Nanobody edits against a transcobalamin-like domain, trial by trial

The target is the transcobalamin-like C-terminal domain-containing protein from a Thermoprotei archaeon, and the binder is a nanobody.

Target sequence: MSKVDLWRLLAVIATCWAIATSSLAIHYYTVSSIHPAPSAELGKVVLIVDYGNGTFHLYNVTAHLPTTLFNLTLNVAEVHYQVYSGLGVFVTSINGVANNPVENKYWTWWYWDGEQWVEGPVGAGQFELKGGEVVCWYYSRFDPATWVSEKPSSKIISVGMASPQEGSAG

Starting nanobody, the first parent sequence: QVQLQESGGGLVQAGGSLRLSCAASGSISIFAIMGWYRQAPGKQRELVAVIQGDITSYADSVKGRFTISRDNAKNTVYLQMDSLRPEDTAVYYCNARLPSRLSDGYWGQGTQVTVSS

Backbone model:
């Protein structure tokens, strides 16, 4: 390859690089101008605090999403908690109702999958809400012989609540 | 996978003392709740004592007689049992639960405590 041919190749590479970097910068600038982040990220979550004794609070929360379930809960309730680095947060009290180890009663969280309550798969500080979720903090009795926590009632909590729109193929 | 191993059980006369140990195969600082349960023959497993962070809680039947404690450096939880009674006779189980899901946790295999009258 002659020195002239090498110089032409390097010039082409540099030009392509300049075009690619400029196009990327224009793309990011354009996207930022068209889609203002705060109003595009507002969403709704139904958050229920069920005390396990027939009483509950239901919150229709509008918030900037995504956020964690823990952060959302802090906005609507008085929460006491402990932080476990790398493992998340452990909630010890909601609205003045503390975990009661003597009676095996603890705060647990559940999400509605459209048919039933499902125990949260991770801690509330690690669960991301994107909008449309129905979640429940439940003051649940844990049975140490069976490793089973009581789940919230479907009749009281699930009827008439907003649920994620399911796109069924059908 | 963390394993819990209880030790320190045995036979003791009423009014005596025992100290149970629960040694973990890993760090106990990862657990939100650690505690002791017991099961007598023909009865359901019941709570004895729990430590949740720095807060301890006890079943009414053992308050003032039993003390739960932990030593993070040794990865061990203890149950000091004083003023033992025949009704304290049971298999004692160590329990530990993770902060992310309380249904995620571990039991030890148990240690027998027998209190003779």

The structures and the binding outcomes here are both computed, with the outcomes resting on how predicted interfaces scored, and nothing was measured. Residues are numbered sequentially along each chain as shown.

Trial 1 combined Tyr58Phe/Leu102Phe, and predicted binding was much weaker, so the parent sequence stayed as it was. In the parent, CDR2 Tyr58 only grazed target Val102, while CDR3 Leu102 lay against target Phe90 and Tyr106. With both edits the model gave no trustworthy placement, so there are no new contacts to compare. One possible reason is that a bulky ring at 102 fits less well than leucine among the target's aromatics, but the pair was never separated here.

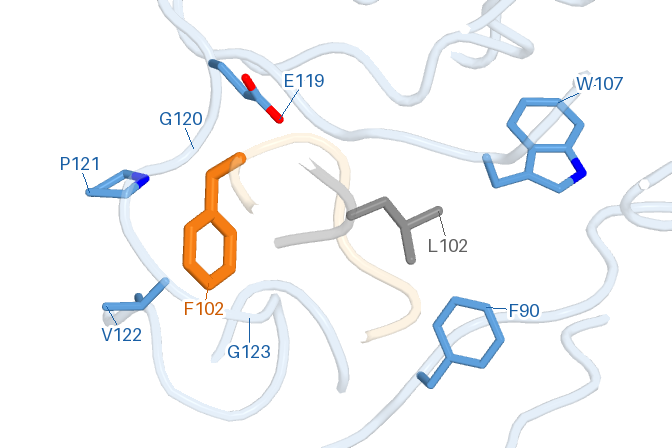
Close-up of Leu102Phe laid onto the earlier design's pose, with the old side chain in gray, the new one in orange and target residues, including Phe90, Trp107 and Glu119, in blue. In every panel, a dashed line is a polar contact in that particular model; the text goes by what most predictions agree on, which may be fewer bonds.

Trial 2 was a single edit, Phe31Tyr in CDR1. It was predicted to be strongly deleterious and was dropped. Phe31 had touched target Tyr84 only lightly, and the tyrosine variant again had no reliable pose. The edit adds just a hydroxyl, so the likeliest inference is that a polar group is poorly tolerated there, although so light a contact does not explain so large a drop.

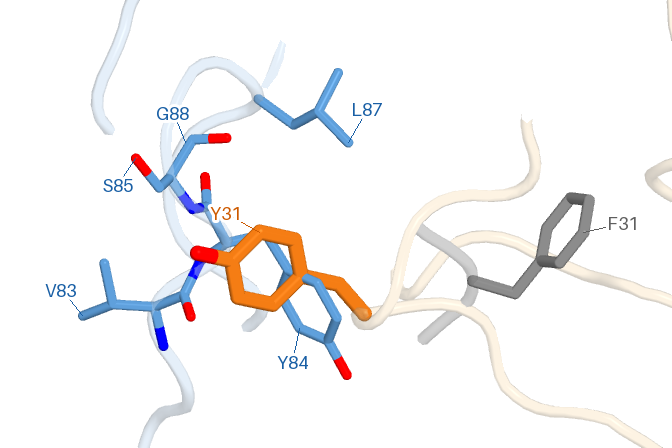
Close-up of Phe31Tyr laid onto the earlier design's pose, with target Tyr84, Leu87 and neighboring residues.

Trial 3 tested Ile33Val in CDR1, and it came out ahead in the prediction, becoming the new parent sequence. Ile33 had rested on target Phe90 and Tyr106, and Val33 kept both partners. Elsewhere, framework Arg45 gained a hydrogen bond to the backbone of target Pro144, and Gln44 reached Ala145, while Ser57 lost its contact with Pro101. Perhaps the smaller side chain keeps the nonpolar contact with less crowding.

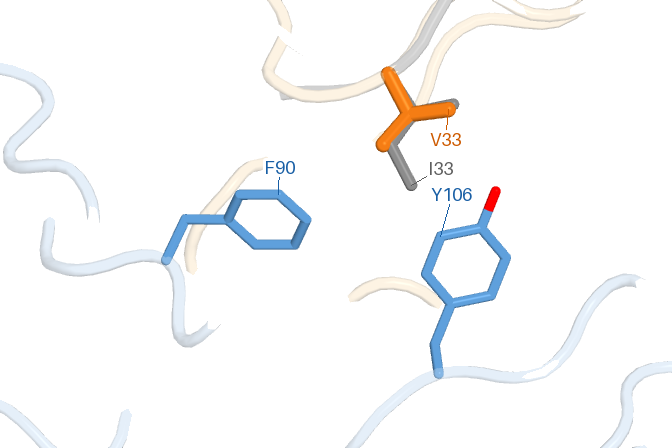
Close-up of Ile33Val beside target Phe90 and Tyr106.

Trial 4 brought in Tyr58Trp/Leu102Ala/Ser103Leu, which badly underperformed in silico, and the parent sequence was kept. Trp58 still only brushed target Val102. Ala102 retained just a faint touch on Phe90 and Trp107 of the target, where Leu102 had lain firmly against Phe90 and Tyr106. Leu103 gave up the hydrogen bond that Ser103 had made to target Glu119, and leaned on Thr108, Glu119 and Ser149 instead. Losing nonpolar surface at 102 and a polar partner for an acid at 103 could both have hurt, but the trial cannot divide the blame.

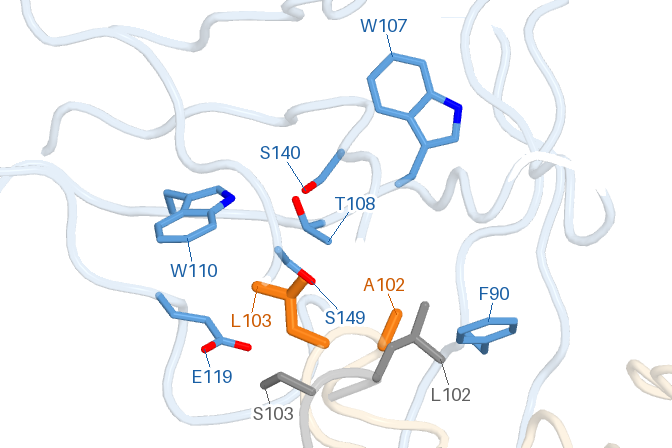
Close-up of Ser103Leu and Leu102Ala with target Phe90, Trp107, Thr108 and Glu119.

Trial 5 paired Ile28Lys/Gly53Tyr, and predicted binding was far weaker, so neither edit was carried forward. CDR1 Ile28 had skimmed target Leu87, and Lys28 made no steady contact at all. In CDR2, Tyr53 gained a real contact with target Gln82, which Gly53 had only grazed. That gain did not rescue the design. A large side chain may suit the glycine position poorly, though the lysine may also have contributed.

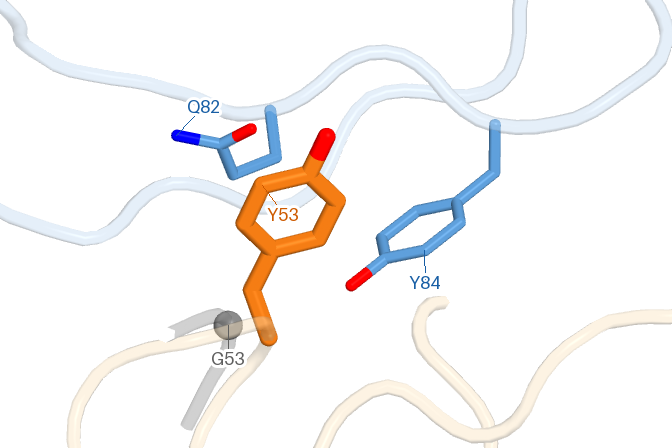
Close-up of Gly53Tyr with target Gln82 and Tyr84.

Trial 6 combined Tyr58Phe/Leu102Asn/Ser103Met, and it fell far behind the parent sequence in the prediction. Phe58 touched target Val102 as lightly as tyrosine had. Asn102 left Phe90 and Tyr106 for Thr108 and Glu119, and its side chain formed a hydrogen bond to the backbone of target Trp109. Met103 lost the bond to Glu119 and lay against Tyr106, Thr108 and Phe142. A plausible reading is that a polar side chain at 102 is a poor replacement for leucine's nonpolar contact with aromatic rings, even when it finds a new hydrogen bond.

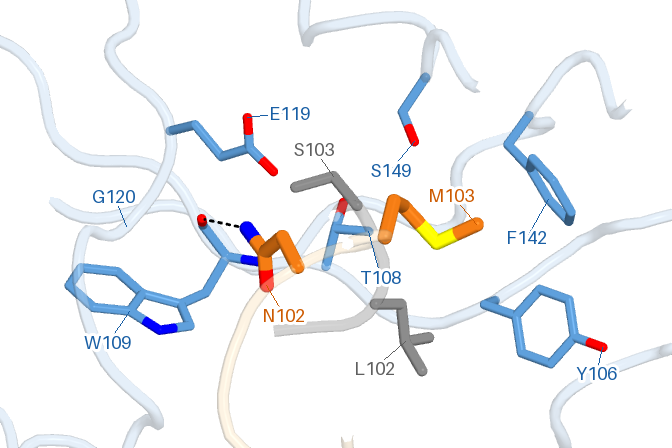
Close-up of Leu102Asn and Ser103Met with target Tyr106, Thr108, Trp109, Glu119 and Phe142.

Trial 7 tried Ala32Val/Ser103Thr, and predicted binding was reduced, though less drastically than in the previous trial. The parent sequence did not change. Val32 touched the same target residues as Ala32 in CDR1, Tyr84 and Phe90. Thr103 kept a side-chain hydrogen bond to target Glu119, added one from its own backbone, and also met Thr108, Trp110 and Ser149. Meanwhile, framework Tyr37 and CDR3 Asn95 both lost contact with target Trp147. The richer contacts at 103 do not explain the decline, and the trial does not show which edit caused it.

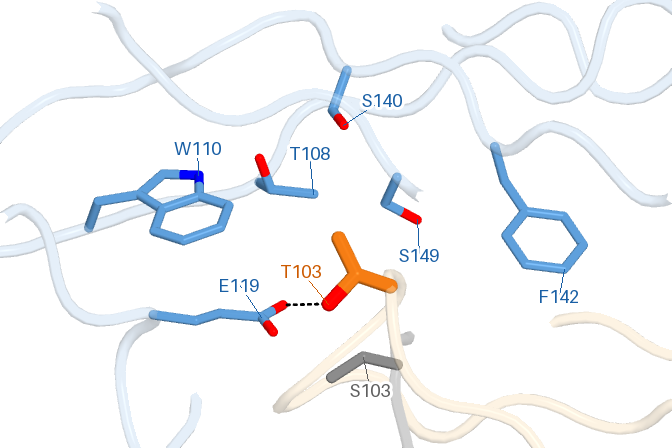
Close-up of Ser103Thr with target Thr108, Trp110, Glu119 and Ser149.

Trial 8 joined Met34Val/Gln52Glu, was predicted to be beneficial, and supplied the next parent sequence. Residue 34, in CDR1, had no steady contact with the target before or after. In CDR2, Glu52 kept Gln52's contact with target Phe90 and its hydrogen bond to Asn99, and added contact with Pro101. A carboxylate can pair well with an asparagine side chain, which may have helped, but the contribution of Met34Val remains unknown.

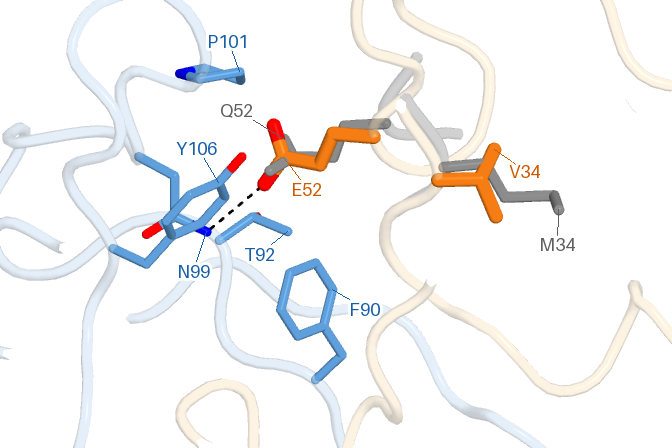
Close-up of Gln52Glu and Met34Val with target Phe90, Asn99, Pro101 and Tyr106.

Trial 9 introduced Ala32Gly/Ser57Asp, and this pair came out far behind in the prediction, leaving the parent sequence in place. Gly32, with no side chain, lost the contacts Ala32 had made with target Tyr84 and Phe90, and kept only a backbone hydrogen bond to Tyr84. In CDR2, Ser57 had grazed Pro101 and Val102, whereas Asp57 settled on Val102. Placing a negative charge against nonpolar valine is unfavorable in general, so either edit could have contributed.

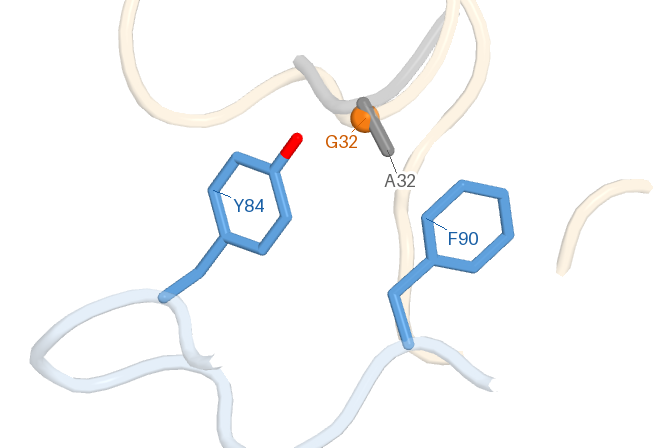
Close-up of Ala32Gly with target Tyr84 and Phe90.

Trial 10 changed three loops at once with Ile30Ser/Ser57His/Ser100Glu. Predicted binding was stronger, and all three edits entered the parent sequence. In CDR1, Ser30 gave up Ile30's contact with target Leu87 and only skimmed Tyr84. His57 made firm contact with Pro101, which Ser57 had merely grazed. In CDR3, Glu100 turned Ser100's light touches into fuller contact with Leu87 and Gly123. The unedited Ser103 also gained a hydrogen bond to the backbone of target Trp147. The larger side chains at 57 and 100 may explain the gain, but the three edits were not tested apart.

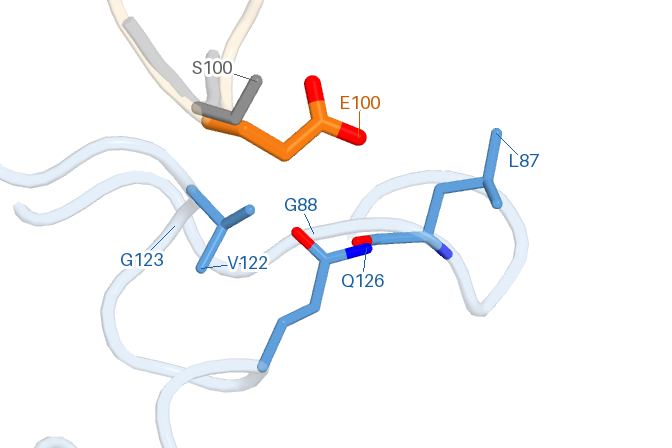
Close-up of Ser100Glu with target Leu87, Val122, Gly123 and Gln126.

Trial 11 was Ser30Lys alone, predicted to be neutral, so Ser30 was retained. Lys30 touched target Tyr84 as faintly as serine had. With so little contact in either case, the identity of this side chain probably matters little.

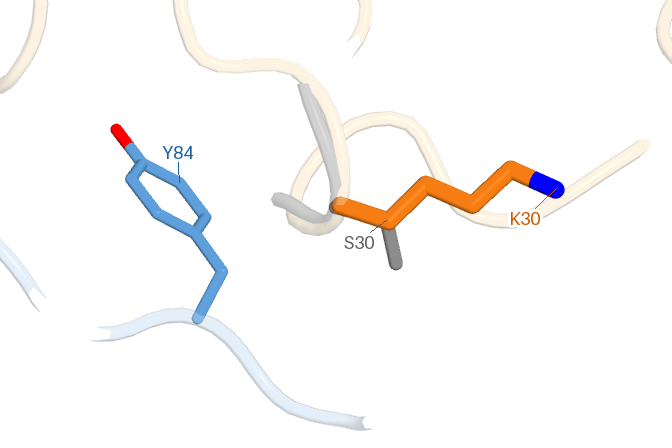
Close-up of Ser30Lys beside target Tyr84.

Trial 12 placed Gly53Pro/Asp54Glu in CDR2, and it was predicted to be highly deleterious. The parent sequence stood. Pro53 gained contacts with target Gln82 and Phe90, and Glu54 still only brushed Gln82, now along with Thr92. Elsewhere, Arg45 lost Ala145 and Leu47 lost Pro101. Proline is far more rigid than glycine, which may have disturbed the loop, although Asp54Glu was changed alongside it.

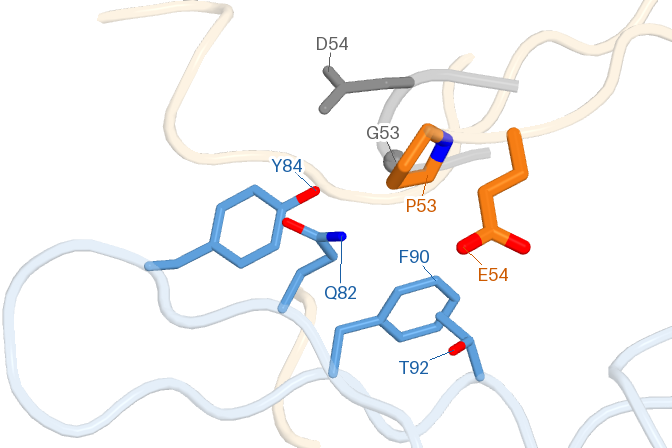
Close-up of Gly53Pro and Asp54Glu with target Gln82, Tyr84, Phe90 and Thr92.

Trial 13 made one edit, Ala32Thr, which greatly underperformed in silico and was not kept. Thr32 still met target Tyr84 and Phe90, so the local partners were unchanged. The losses lay elsewhere: Tyr37 from Trp147, Leu47 from Pro101 and Glu100 from Leu87. The added bulk and polarity may be unwelcome beside those two aromatics.

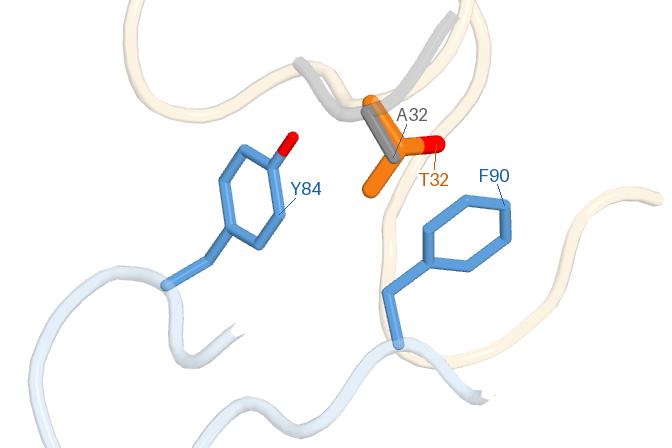
Close-up of Ala32Thr with target Tyr84 and Phe90.

Trial 14 tested Phe31Val/Val33Ile, and predicted binding was much reduced, so both positions stayed as they were. Val31 brushed target Tyr84 just as Phe31 had. Ile33 pressed more fully on Phe90 and Tyr106 than Val33 did, yet Leu47 and Glu52 both lost Pro101, and Tyr37 lost Pro144. Removing the aromatic ring at 31 may have mattered, but the contacts at the two edited positions do not account for the result.

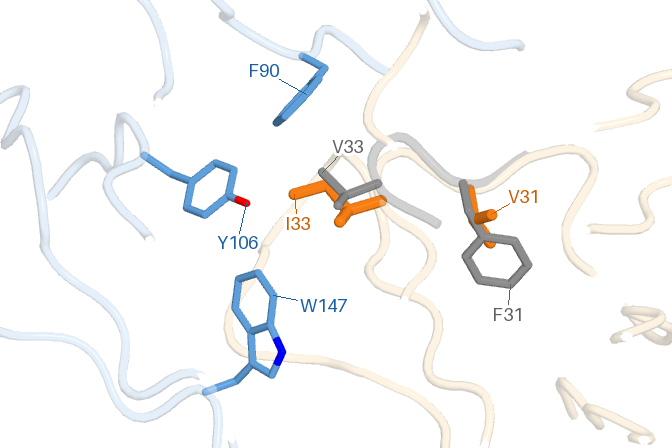
Close-up of Val33Ile and Phe31Val with target Phe90, Tyr106 and Trp147.

Trial 15 tried Leu102Phe/Ser103Thr, which came out behind in the prediction, and the parent sequence was left alone. Leu102 had by now touched Phe90, Tyr106, Phe142 and Trp147 of the target. Phe102 lost Trp147 but gained a backbone hydrogen bond to Glu119. Thr103 kept its side-chain bond to Glu119, and its backbone bonded to both Glu119 and Trp147. Asn95, however, lost its hydrogen bond to Trp147. The larger ring may fit less well than leucine, but the threonine cannot be ruled out as a cause.

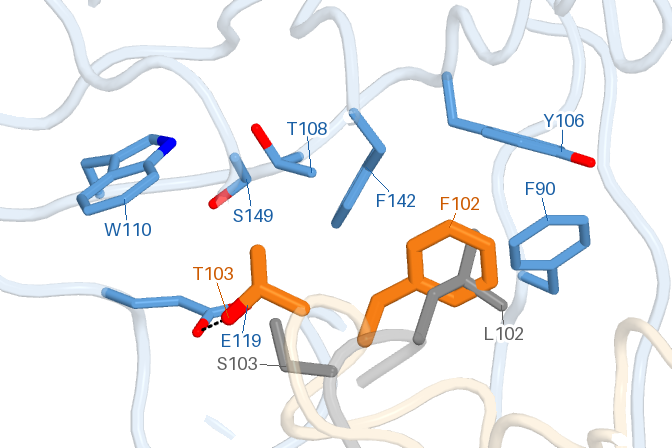
Close-up of Leu102Phe and Ser103Thr with target Phe90, Tyr106, Glu119 and Phe142.

Trial 16 combined Val33Ile/Pro99Leu/Glu100Ser, and predicted binding was far weaker. Ile33 again sat more fully on target Phe90 and Tyr106. In CDR3, Leu99 added Leu87, Gly88 and Phe90 to Pro99's contact with Tyr84. Ser100 lost Leu87, touched Val122 and formed a backbone-to-backbone hydrogen bond with Gly123. Farther away, Asn95 lost its bond to Trp147, and Leu102 lost contact with that same residue. Replacing rigid proline with flexible leucine may have unsettled the loop, but no single edit can be blamed.

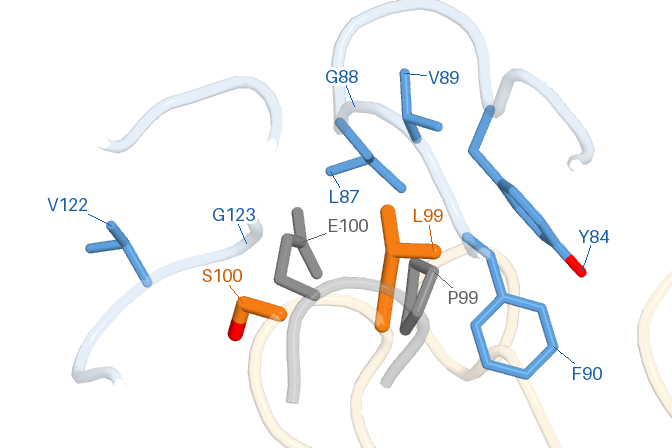
Close-up of Pro99Leu and Glu100Ser with target Tyr84, Leu87, Phe90, Val122 and Gly123.

The best design overall was therefore the parent sequence set in trial 10, predicted to bind far better than the start. It carries Ile30Ser, Ile33Val, Met34Val, Gln52Glu, Ser57His and Ser100Glu.

Final nanobody: QVQLQESGGGLVQAGGSLRLSCAASGSISSFAVVGWYRQAPGKQRELVAVIEGDITHYADSVKGRFTISRDNAKNTVYLQMDSLRPEDTAVYYCNARLPERLSDGYWGQGTQVTVSS

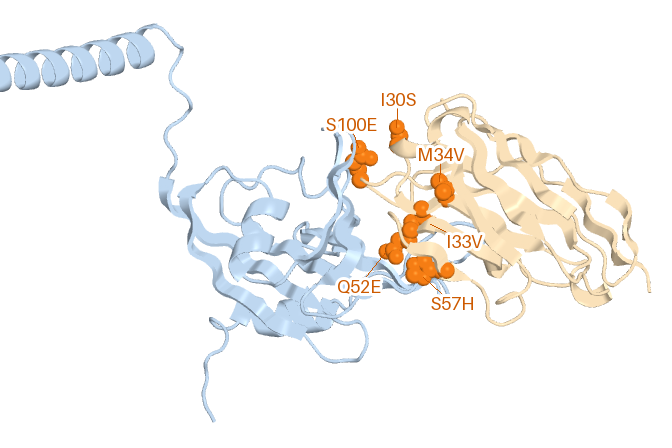
The whole final complex, with the target in pale blue, the binder in pale orange and the side chains that differ from the start shown as orange spheres.

For this target, the predictions favor a binder with a compact, nonpolar center. Leucine at 102 meets Phe90, Tyr106, Phe142 and Trp147, and every design that replaced it fared worse, always with other edits present. Alanine at 32 looks best left alone: threonine failed by itself, and glycine and valine failed in company. Valine at 33 was favored over isoleucine when tested alone. Phe31 also seems worth keeping, despite its light contact.

Around that center, polar side chains with defined partners are favored. Ser103 bonds to Glu119 and to the backbone of Trp147, and Arg101 forms a salt bridge with Glu119. Glu52 reaches Asn99, Phe90 and Pro101, His57 covers Pro101, and Glu100 meets Leu87 and Gly123, though these three edits arrived in combinations, so their separate worth is unproven. Position 30 tolerates serine or lysine equally.

What to avoid, on this evidence, is polar or undersized replacements at 102, substitutions at 32, and bulky or rigid residues in place of Gly53, the last with some doubt because its edits were always paired. Extra contact at the edited residue is also no guarantee: several variants gained it and were still predicted to bind worse.